User: What is the target?

Model: It is a VOC family protein from Acinetobacter, possibly just one domain. The site spans strand residues, neighboring loops and short helical stretches, mixing hydrophobic and charged side chains.

User: Here are the sequences, the binder being a helical minibinder.

Target: MSKDVFAWKPHHGGISVADLDESIAWYCNYLGFELEKKQFIEQIPAQIAFIQRGDFRIELFELPNAQPLPDERRMPNLDVQTHGHKHLCFAVQDAKQAFAELREKNADIVFEAVIGGTAMGFLRDNTGNLIELIEYPDLWNNEGTAE

Starting binder: MTREEAIAEIKKNYKELVMQYGWVLELLVKSGSPDEEIEELLDNFELDLKVFVKRAKKMLEEA

A model of the two together, with the target as the first chain:
Amino acid sequence: MSKDVFAWKPHHGGISVADLDESIAWYCNYLGFELEKKQFIEQIPAQIAFIQRGDFRIELFELPNAQPLPDERRMPNLDVQTHGHKHLCFAVQDAKQAFAELREKNADIVFEAVIGGTAMGFLRDNTGNLIELIEYPDLWNNEGTAE
Amino acid sequence: MTREEAIAEIKKNYKELVMQYGWVLELLVKSGSPDEEIEELLDNFELDLKVFVKRAKKMLEEA
């Protein structure tokens, strides 16, 4: 049954980064995103980019005086101890293979584990932002490969 | 990067790696996880320790 709320769909998550071009390249190379657009927004001010994979986007922000990510936000167990948005999570068909490929590219792996029967793990992007990968092959069983 | 900066970064990376795998191990133990999940975690820790050592040596070489 559909819910009685206004219609909506996921569109993007936001991530603040130290260097916009380096982060665009990182997400494209490590996670297969594509640059959709870049622009400067004077009112913030910020250089921003939208990167896209399928129907989902990441909005990347570079602000000249943004502060480095605090050390406690580099670790999932510590990051969740403050309120707010924490990390993005992407499903993969095979987590062990995904992490093997990421290690071959020298990605910054936080940990890889099987927890409660679910294979998953965390890595950091090039600014230190946490990203989760979770093995969830059912997303491919019901839709086929419509990329 | 100076040699002192490289050593500081190596120390930070080591502490973070050990803390994260230690935390996940504690979580699995407290949750009563099967031994196979604990073994998988330890295998992954071994892999990431090898990666850490390789990176640390390269950072010192390049400093």

How should I read the comparisons?

Model: All structures and outcomes here are predictions, so real binding may differ. Each mutant is compared with the template, the best design so far. Mutations are always in the binder, and residues numbered above 63 are the target's.

User: What about M to E at position 19, with L to K at 47? M19 rests against the target's M75, and L47 against its R103.

Model: This mutant is a better predicted binder and becomes the template. E19 only grazes M75, while K47 lies along R103 despite their like charges. The binder's W23 gains contact with F111, and V51 with R103 and N106. Those shifts may help, but neither mutation can be credited alone.

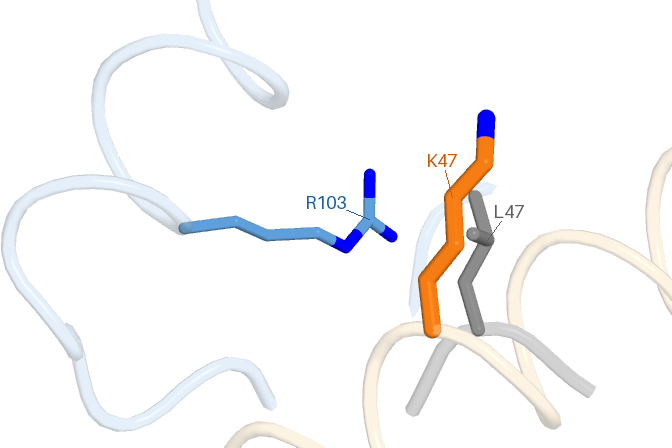
L to K at position 47 beside R103, with the old side chain gray, the new one orange and target residues blue. Only one of the repeated predictions is pictured each time, with dashes for its possible hydrogen bonds; some don't hold up in repeat predictions, and the text doesn't count them.

User: And K to Y at 12, with E to R at 16? K12 forms a salt bridge with the target's D71, and E16 with R74 and R124.

Model: Predicted affinity decreases sharply. Y12 hydrogen-bonds to D71, and R16 pairs with D108 but sits near R124. Losing the original bridges and putting a positive charge among arginines probably outweighs the new contacts.

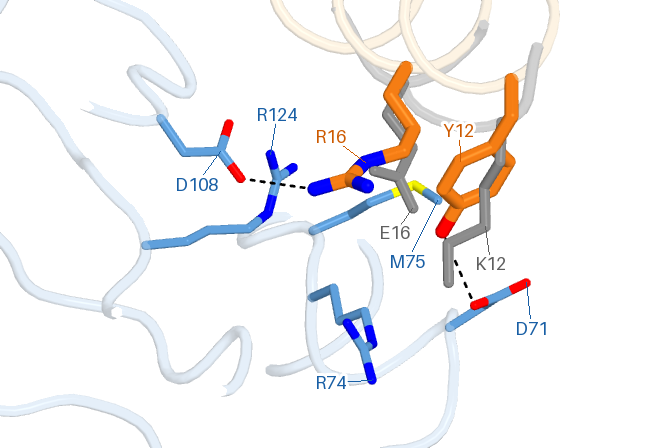
K to Y at 12 and E to R at 16, with D71, R74, D108 and R124.

User: Suppose E goes to D at 16, and Y to E at 21? Y21 lies against the target's F111 and hydrogen-bonds to the E112 backbone.

Model: That scores far below the template. D16 keeps the charge but seems too short to reach the arginines. E21 loses the hydrogen bond and only brushes V110 and F111, a greasy surface that likely suits a ring better than a carboxylate.

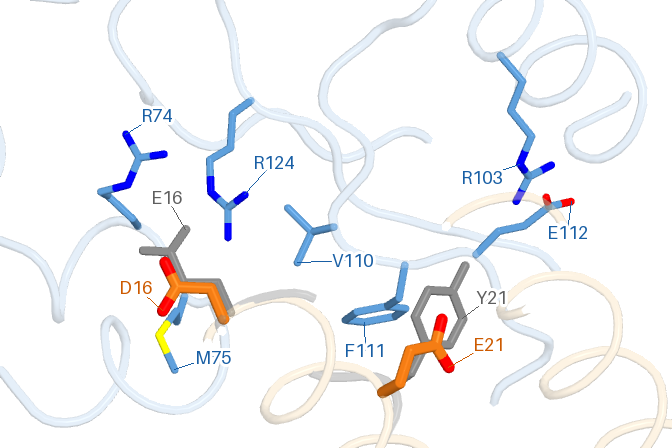
E to D at 16 and Y to E at 21, with R74, F111, E112 and R124.

User: How about L to F at 27 and D to V at 48? L27 touches the target's I115, while D48 pairs with R103 and touches I109.

Model: The mutant is a poorer predicted binder. F27 is bigger yet scarcely meets I115. V48 contacts I109 and E112 but cannot form the salt bridge, a plausible part of the cost.

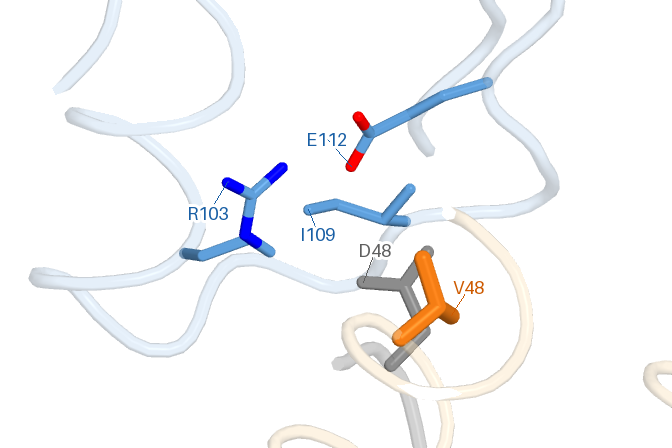
D to V at 48, with R103, I109 and E112.

User: What of E to D at 37 and V to D at 51? E37 touches the target's V114, and V51 sits against R103 and N106.

Model: Predicted affinity decreases. D37 still meets V114, but D51 hardly reaches R103 and forms no bridge. The binder's R55 also loses its hydrogen bond to the N106 backbone, so a charge at 51 may unsettle this patch.

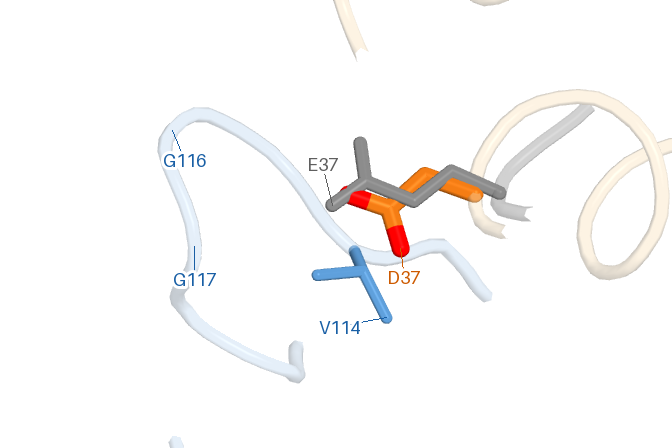
E to D at 37, with V114, G116 and G117.

User: And V to M at 24, with D to N at 48? V24 contacts the target's F111, and D48 has its R103 bridge.

Model: It scores below the template. M24 adds contact with I115, but N48 keeps only I109, and the binder's Q20 loses its hydrogen bond to N77. Asparagine has aspartate's shape without its charge, hinting that the charge matters.

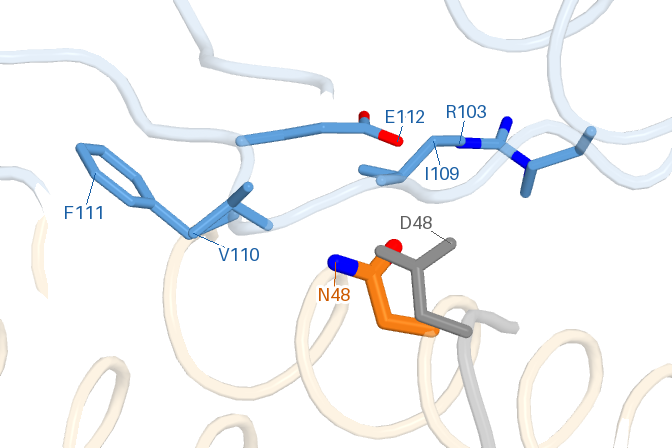
D to N at 48, with R103, I109 and E112.

User: What happens with K to E at 12 and V to E at 51? The old residues meet the target's D71 and R74, and R103 and N106, respectively.

Model: This is a much poorer predicted binder. E12 faces D71 with the same charge, probably turning attraction into repulsion. E51 retains only a glancing contact with N106, so neither acid reproduces valine's fit.

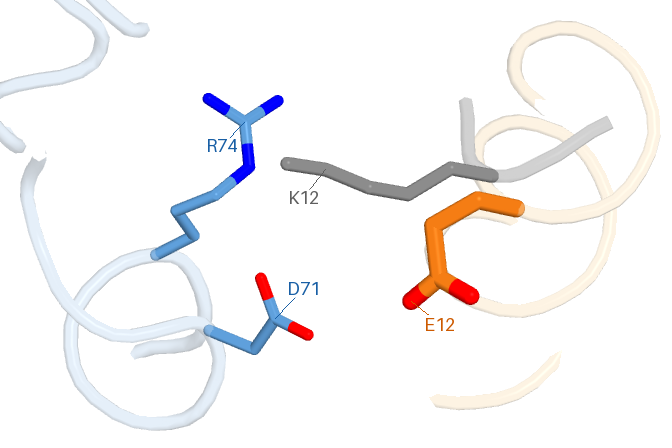
K to E at 12, with D71 and R74.

User: Consider E to Q at 19 and D to P at 48. E19 skims the target's M75, while D48 holds R103.

Model: Predicted affinity decreases steeply, and the complex has no reliable predicted arrangement. Proline is the likelier culprit, since it removes the charge and tends to disrupt a helix.

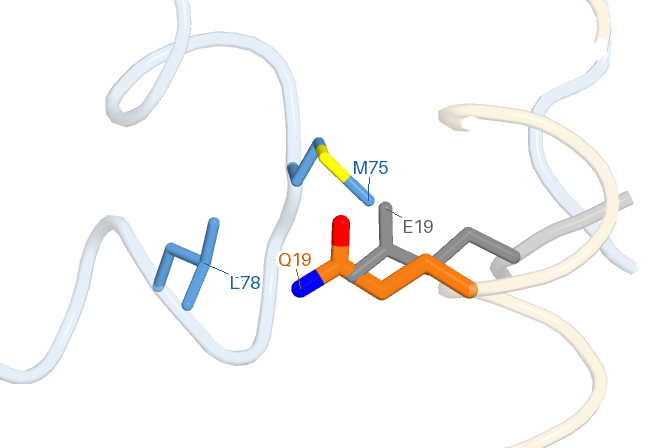
E to Q at 19, with M75 and L78.

User: What about E to K at 37, beside the target's V114, with D to V at 48, opposite R103?

Model: The mutant scores far below the template, and its placement is too uncertain to assign contacts. V48 accompanied a smaller loss earlier, so reversing the charge at 37 may add a cost.

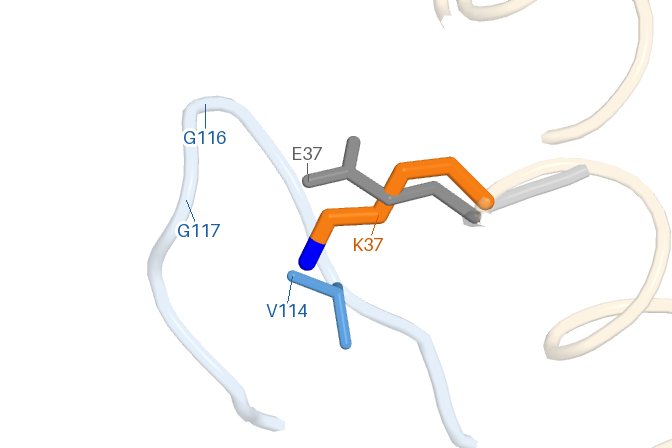
E to K at 37, laid onto the template's pose, with V114, G116 and G117.

User: And E to Q at 16, with K to R at 54? E16 bridges the target's R74 and R124, and K54 touches N106.

Model: Predicted affinity is about unchanged, and the template stays. Q16 hydrogen-bonds to R74 and touches M75, while R54 hydrogen-bonds to N106 and the R103 backbone. Either reach matters more than charge at 16, or R54 makes up for the lost bridges.

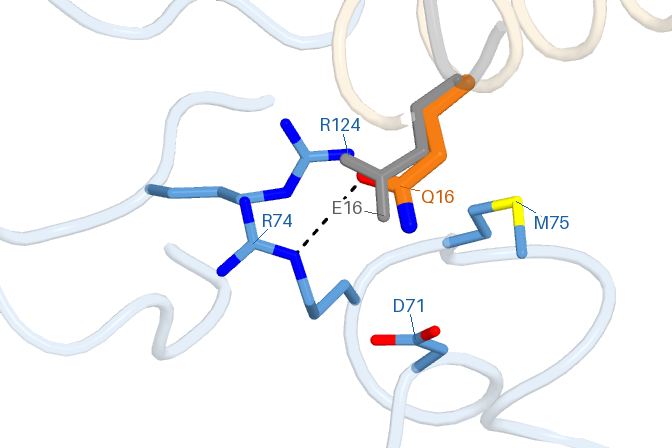
E to Q at 16, with R74, M75 and R124.

User: How do E to D at 19 and V to A at 24 fare? E19 is at the edge of the target's M75, and V24 against F111.

Model: Together they make a poorer predicted binder. D19 has no lasting contact. A24 still touches F111 but presumably covers less of the ring.

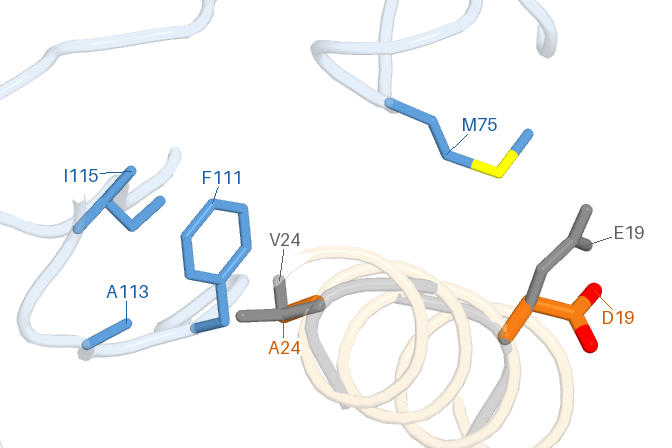
E to D at 19 and V to A at 24, with M75, F111 and I115.

User: What about Q to M at 20 and W to Y at 23? Q20 touches the target's M75 and V110 and hydrogen-bonds to N77. W23 meets N77 and F111.

Model: Predicted affinity increases, and both mutations enter the template. M20 nestles among M75, P76, N77, V110 and F111, while Y23 keeps only N77. A flexible nonpolar chain probably suits this largely hydrophobic patch better than an amide, though Y23 may contribute.

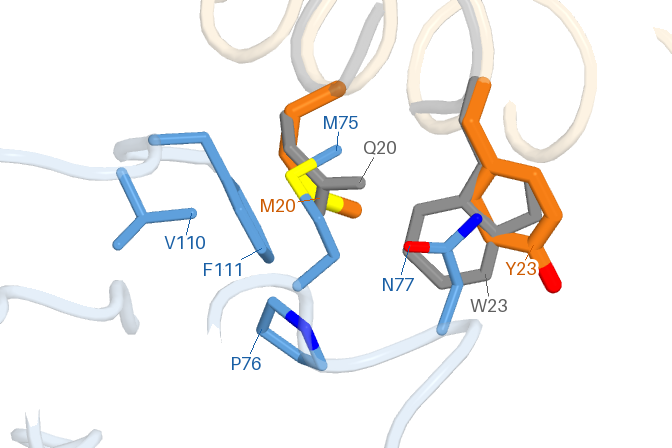
Q to M at 20 and W to Y at 23, with M75, P76, N77, V110 and F111.

User: And D to T at 48, with R to L at 55? D48 pairs with the target's R103. R55 pairs with D108 and hydrogen-bonds to the N106 backbone.

Model: It scores far below the template. T48 makes only faint contact with R103 and I109, and L55 merely leans on N106. Both salt bridges vanish, likely loosening the second helix's hold.

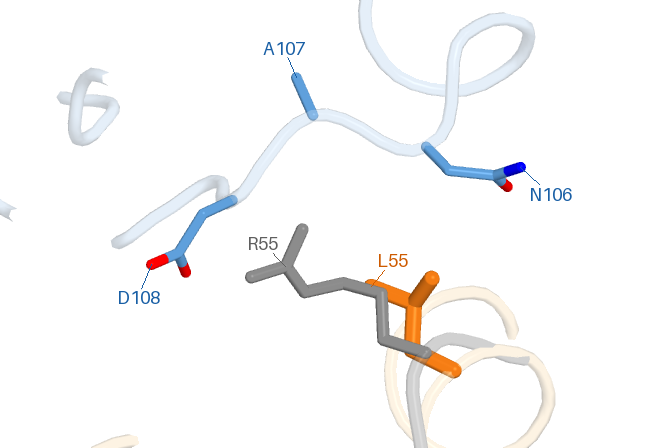
R to L at 55, with N106, A107 and D108.

User: What of D to E at 43 and L to K at 49? Neither old residue consistently touches the target.

Model: This mutant is a better predicted binder, and both mutations carry forward. The new residues also stay clear of the target, so contacts don't explain the gain. Glutamate favors helices more than aspartate does, which might help.

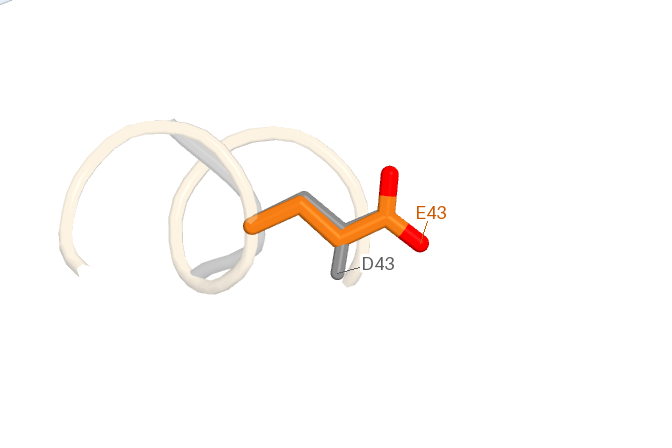
D to E at 43, with no target residue close enough to draw.

User: Suppose V goes to N at 24, against the target's F111, and K to Y at 54, against N106?

Model: Predicted affinity decreases greatly, with no dependable binding arrangement. A polar amide may sit badly against F111, although the bulky Y54 could also be responsible.

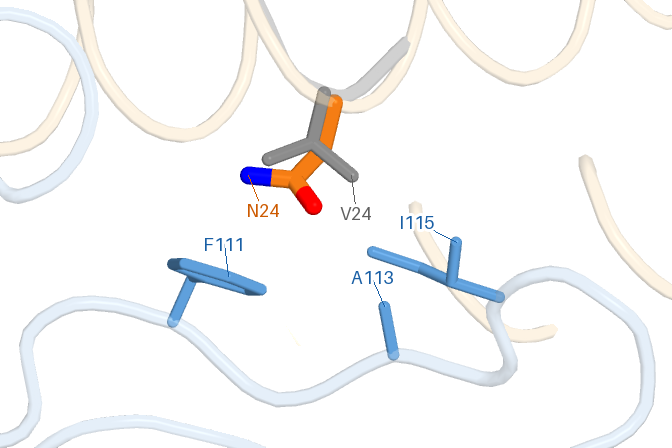
V to N at 24, laid onto the template's pose, with F111, A113 and I115.

User: How about N to Y at 44 and R to K at 55? N44 hydrogen-bonds to the target's E112 backbone, and R55 engages N106 and D108.

Model: The mutant is a far poorer predicted binder. Y44 touches E112 and A113 without the hydrogen bond. K55 bonds to the A107 backbone but misses D108, and the binder's V51 loses R103 and N106. The ring may be too large to let the helix seat closely.

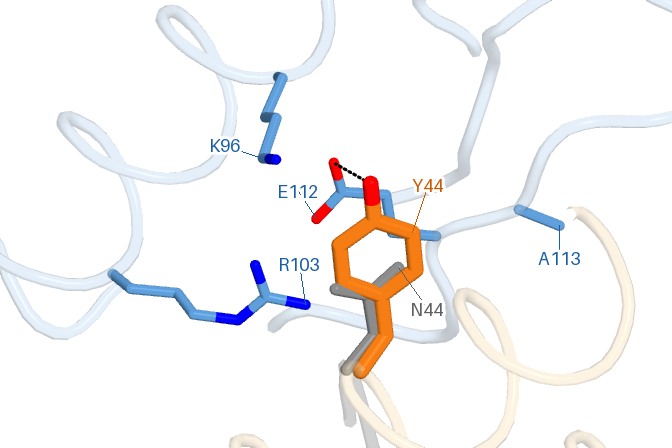
N to Y at 44, with K96, R103, E112 and A113.

User: And Y to T at 23, next to the target's N77, with N to R at 44, on the E112 backbone?

Model: That scores below the template. The smaller T23 still touches N77. R44 gains a salt bridge with E112 but gives up the backbone hydrogen bond, possibly an unfavorable trade.

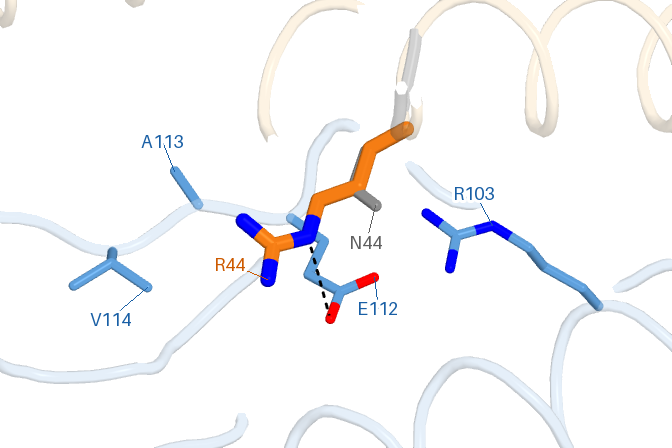
N to R at 44, with R103, E112 and A113.

User: What about M to Q at 20 and R to K at 55? M20 fills the patch around the target's M75 and F111, and R55 pairs with D108.

Model: Predicted affinity decreases. Q20 regains the N77 hydrogen bond but loses P76 and F111. K55 bonds to the N106 backbone yet again misses D108. This fits a preference for methionine and arginine, without separating their effects.

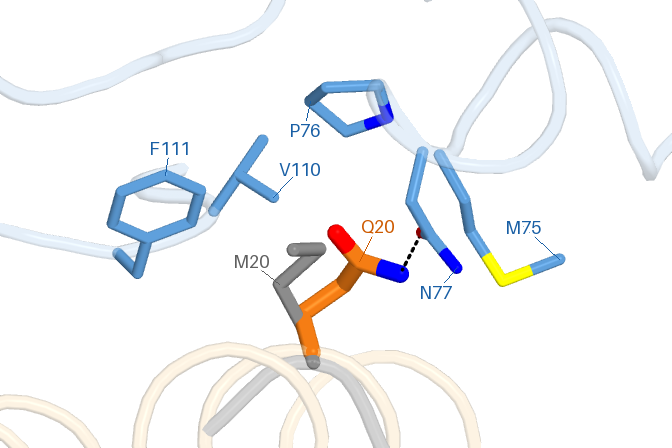
M to Q at 20, with M75, P76, N77, V110 and F111.

User: And Y to L at 21, with Y to A at 23? Y21 meets the target's F111 and the E112 backbone, and Y23 meets N77.

Model: It scores far below the template. L21 keeps no stable contact, and A23 scarcely reaches N77. Hydrophobicity alone seems insufficient at 21, where tyrosine supplies both a ring and a hydroxyl.

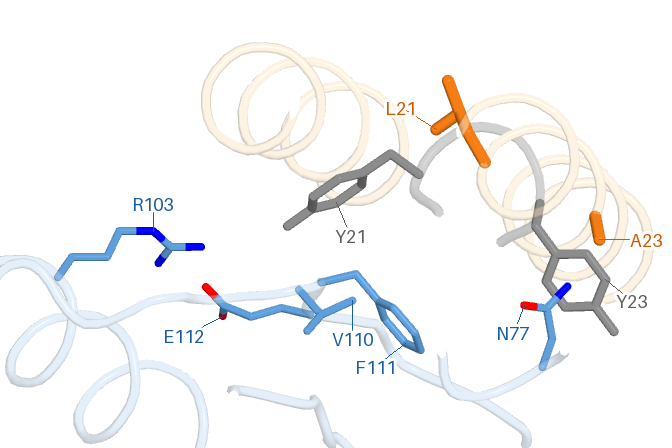
Y to L at 21 and Y to A at 23, with N77, F111 and E112.

User: Which design is best overall?

Model: The template carrying E19, M20, Y23, E43, K47 and K49 is a far better predicted binder than the start, with a confidently modelled interface.

Its sequence is: MTREEAIAEIKKNYKELVEMYGYVLELLVKSGSPDEEIEELLENFEKDKKVFVKRAKKMLEEA

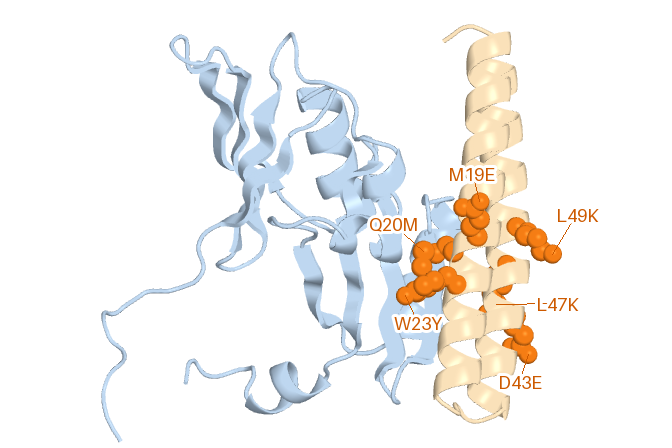
The final complex, with the target pale blue, the binder pale orange and side chains that differ from the start as orange spheres.

User: So what does this target want from a binder?

Model: With the caveat that all mutations come in pairs, the predictions favor a hydrophobic center with polar anchors around it. On the binder's first helix, that means methionine at 20 for the M75 to F111 patch, tyrosine at 21 for F111 and the E112 backbone, an aromatic at 23 and valine at 24. Lysine at 12 pairs with D71, and glutamate, or perhaps glutamine, at 16 reaches R74.

On the second helix, they favor asparagine at 44 for the E112 backbone, aspartate at 48 for R103, valine at 51 and arginine at 55 for N106 and D108. They argue against reversed charges at 12, 16 and 37, acids at 21 and 51, a polar residue at 24, bulk at 44, and proline or other neutral replacements at 48.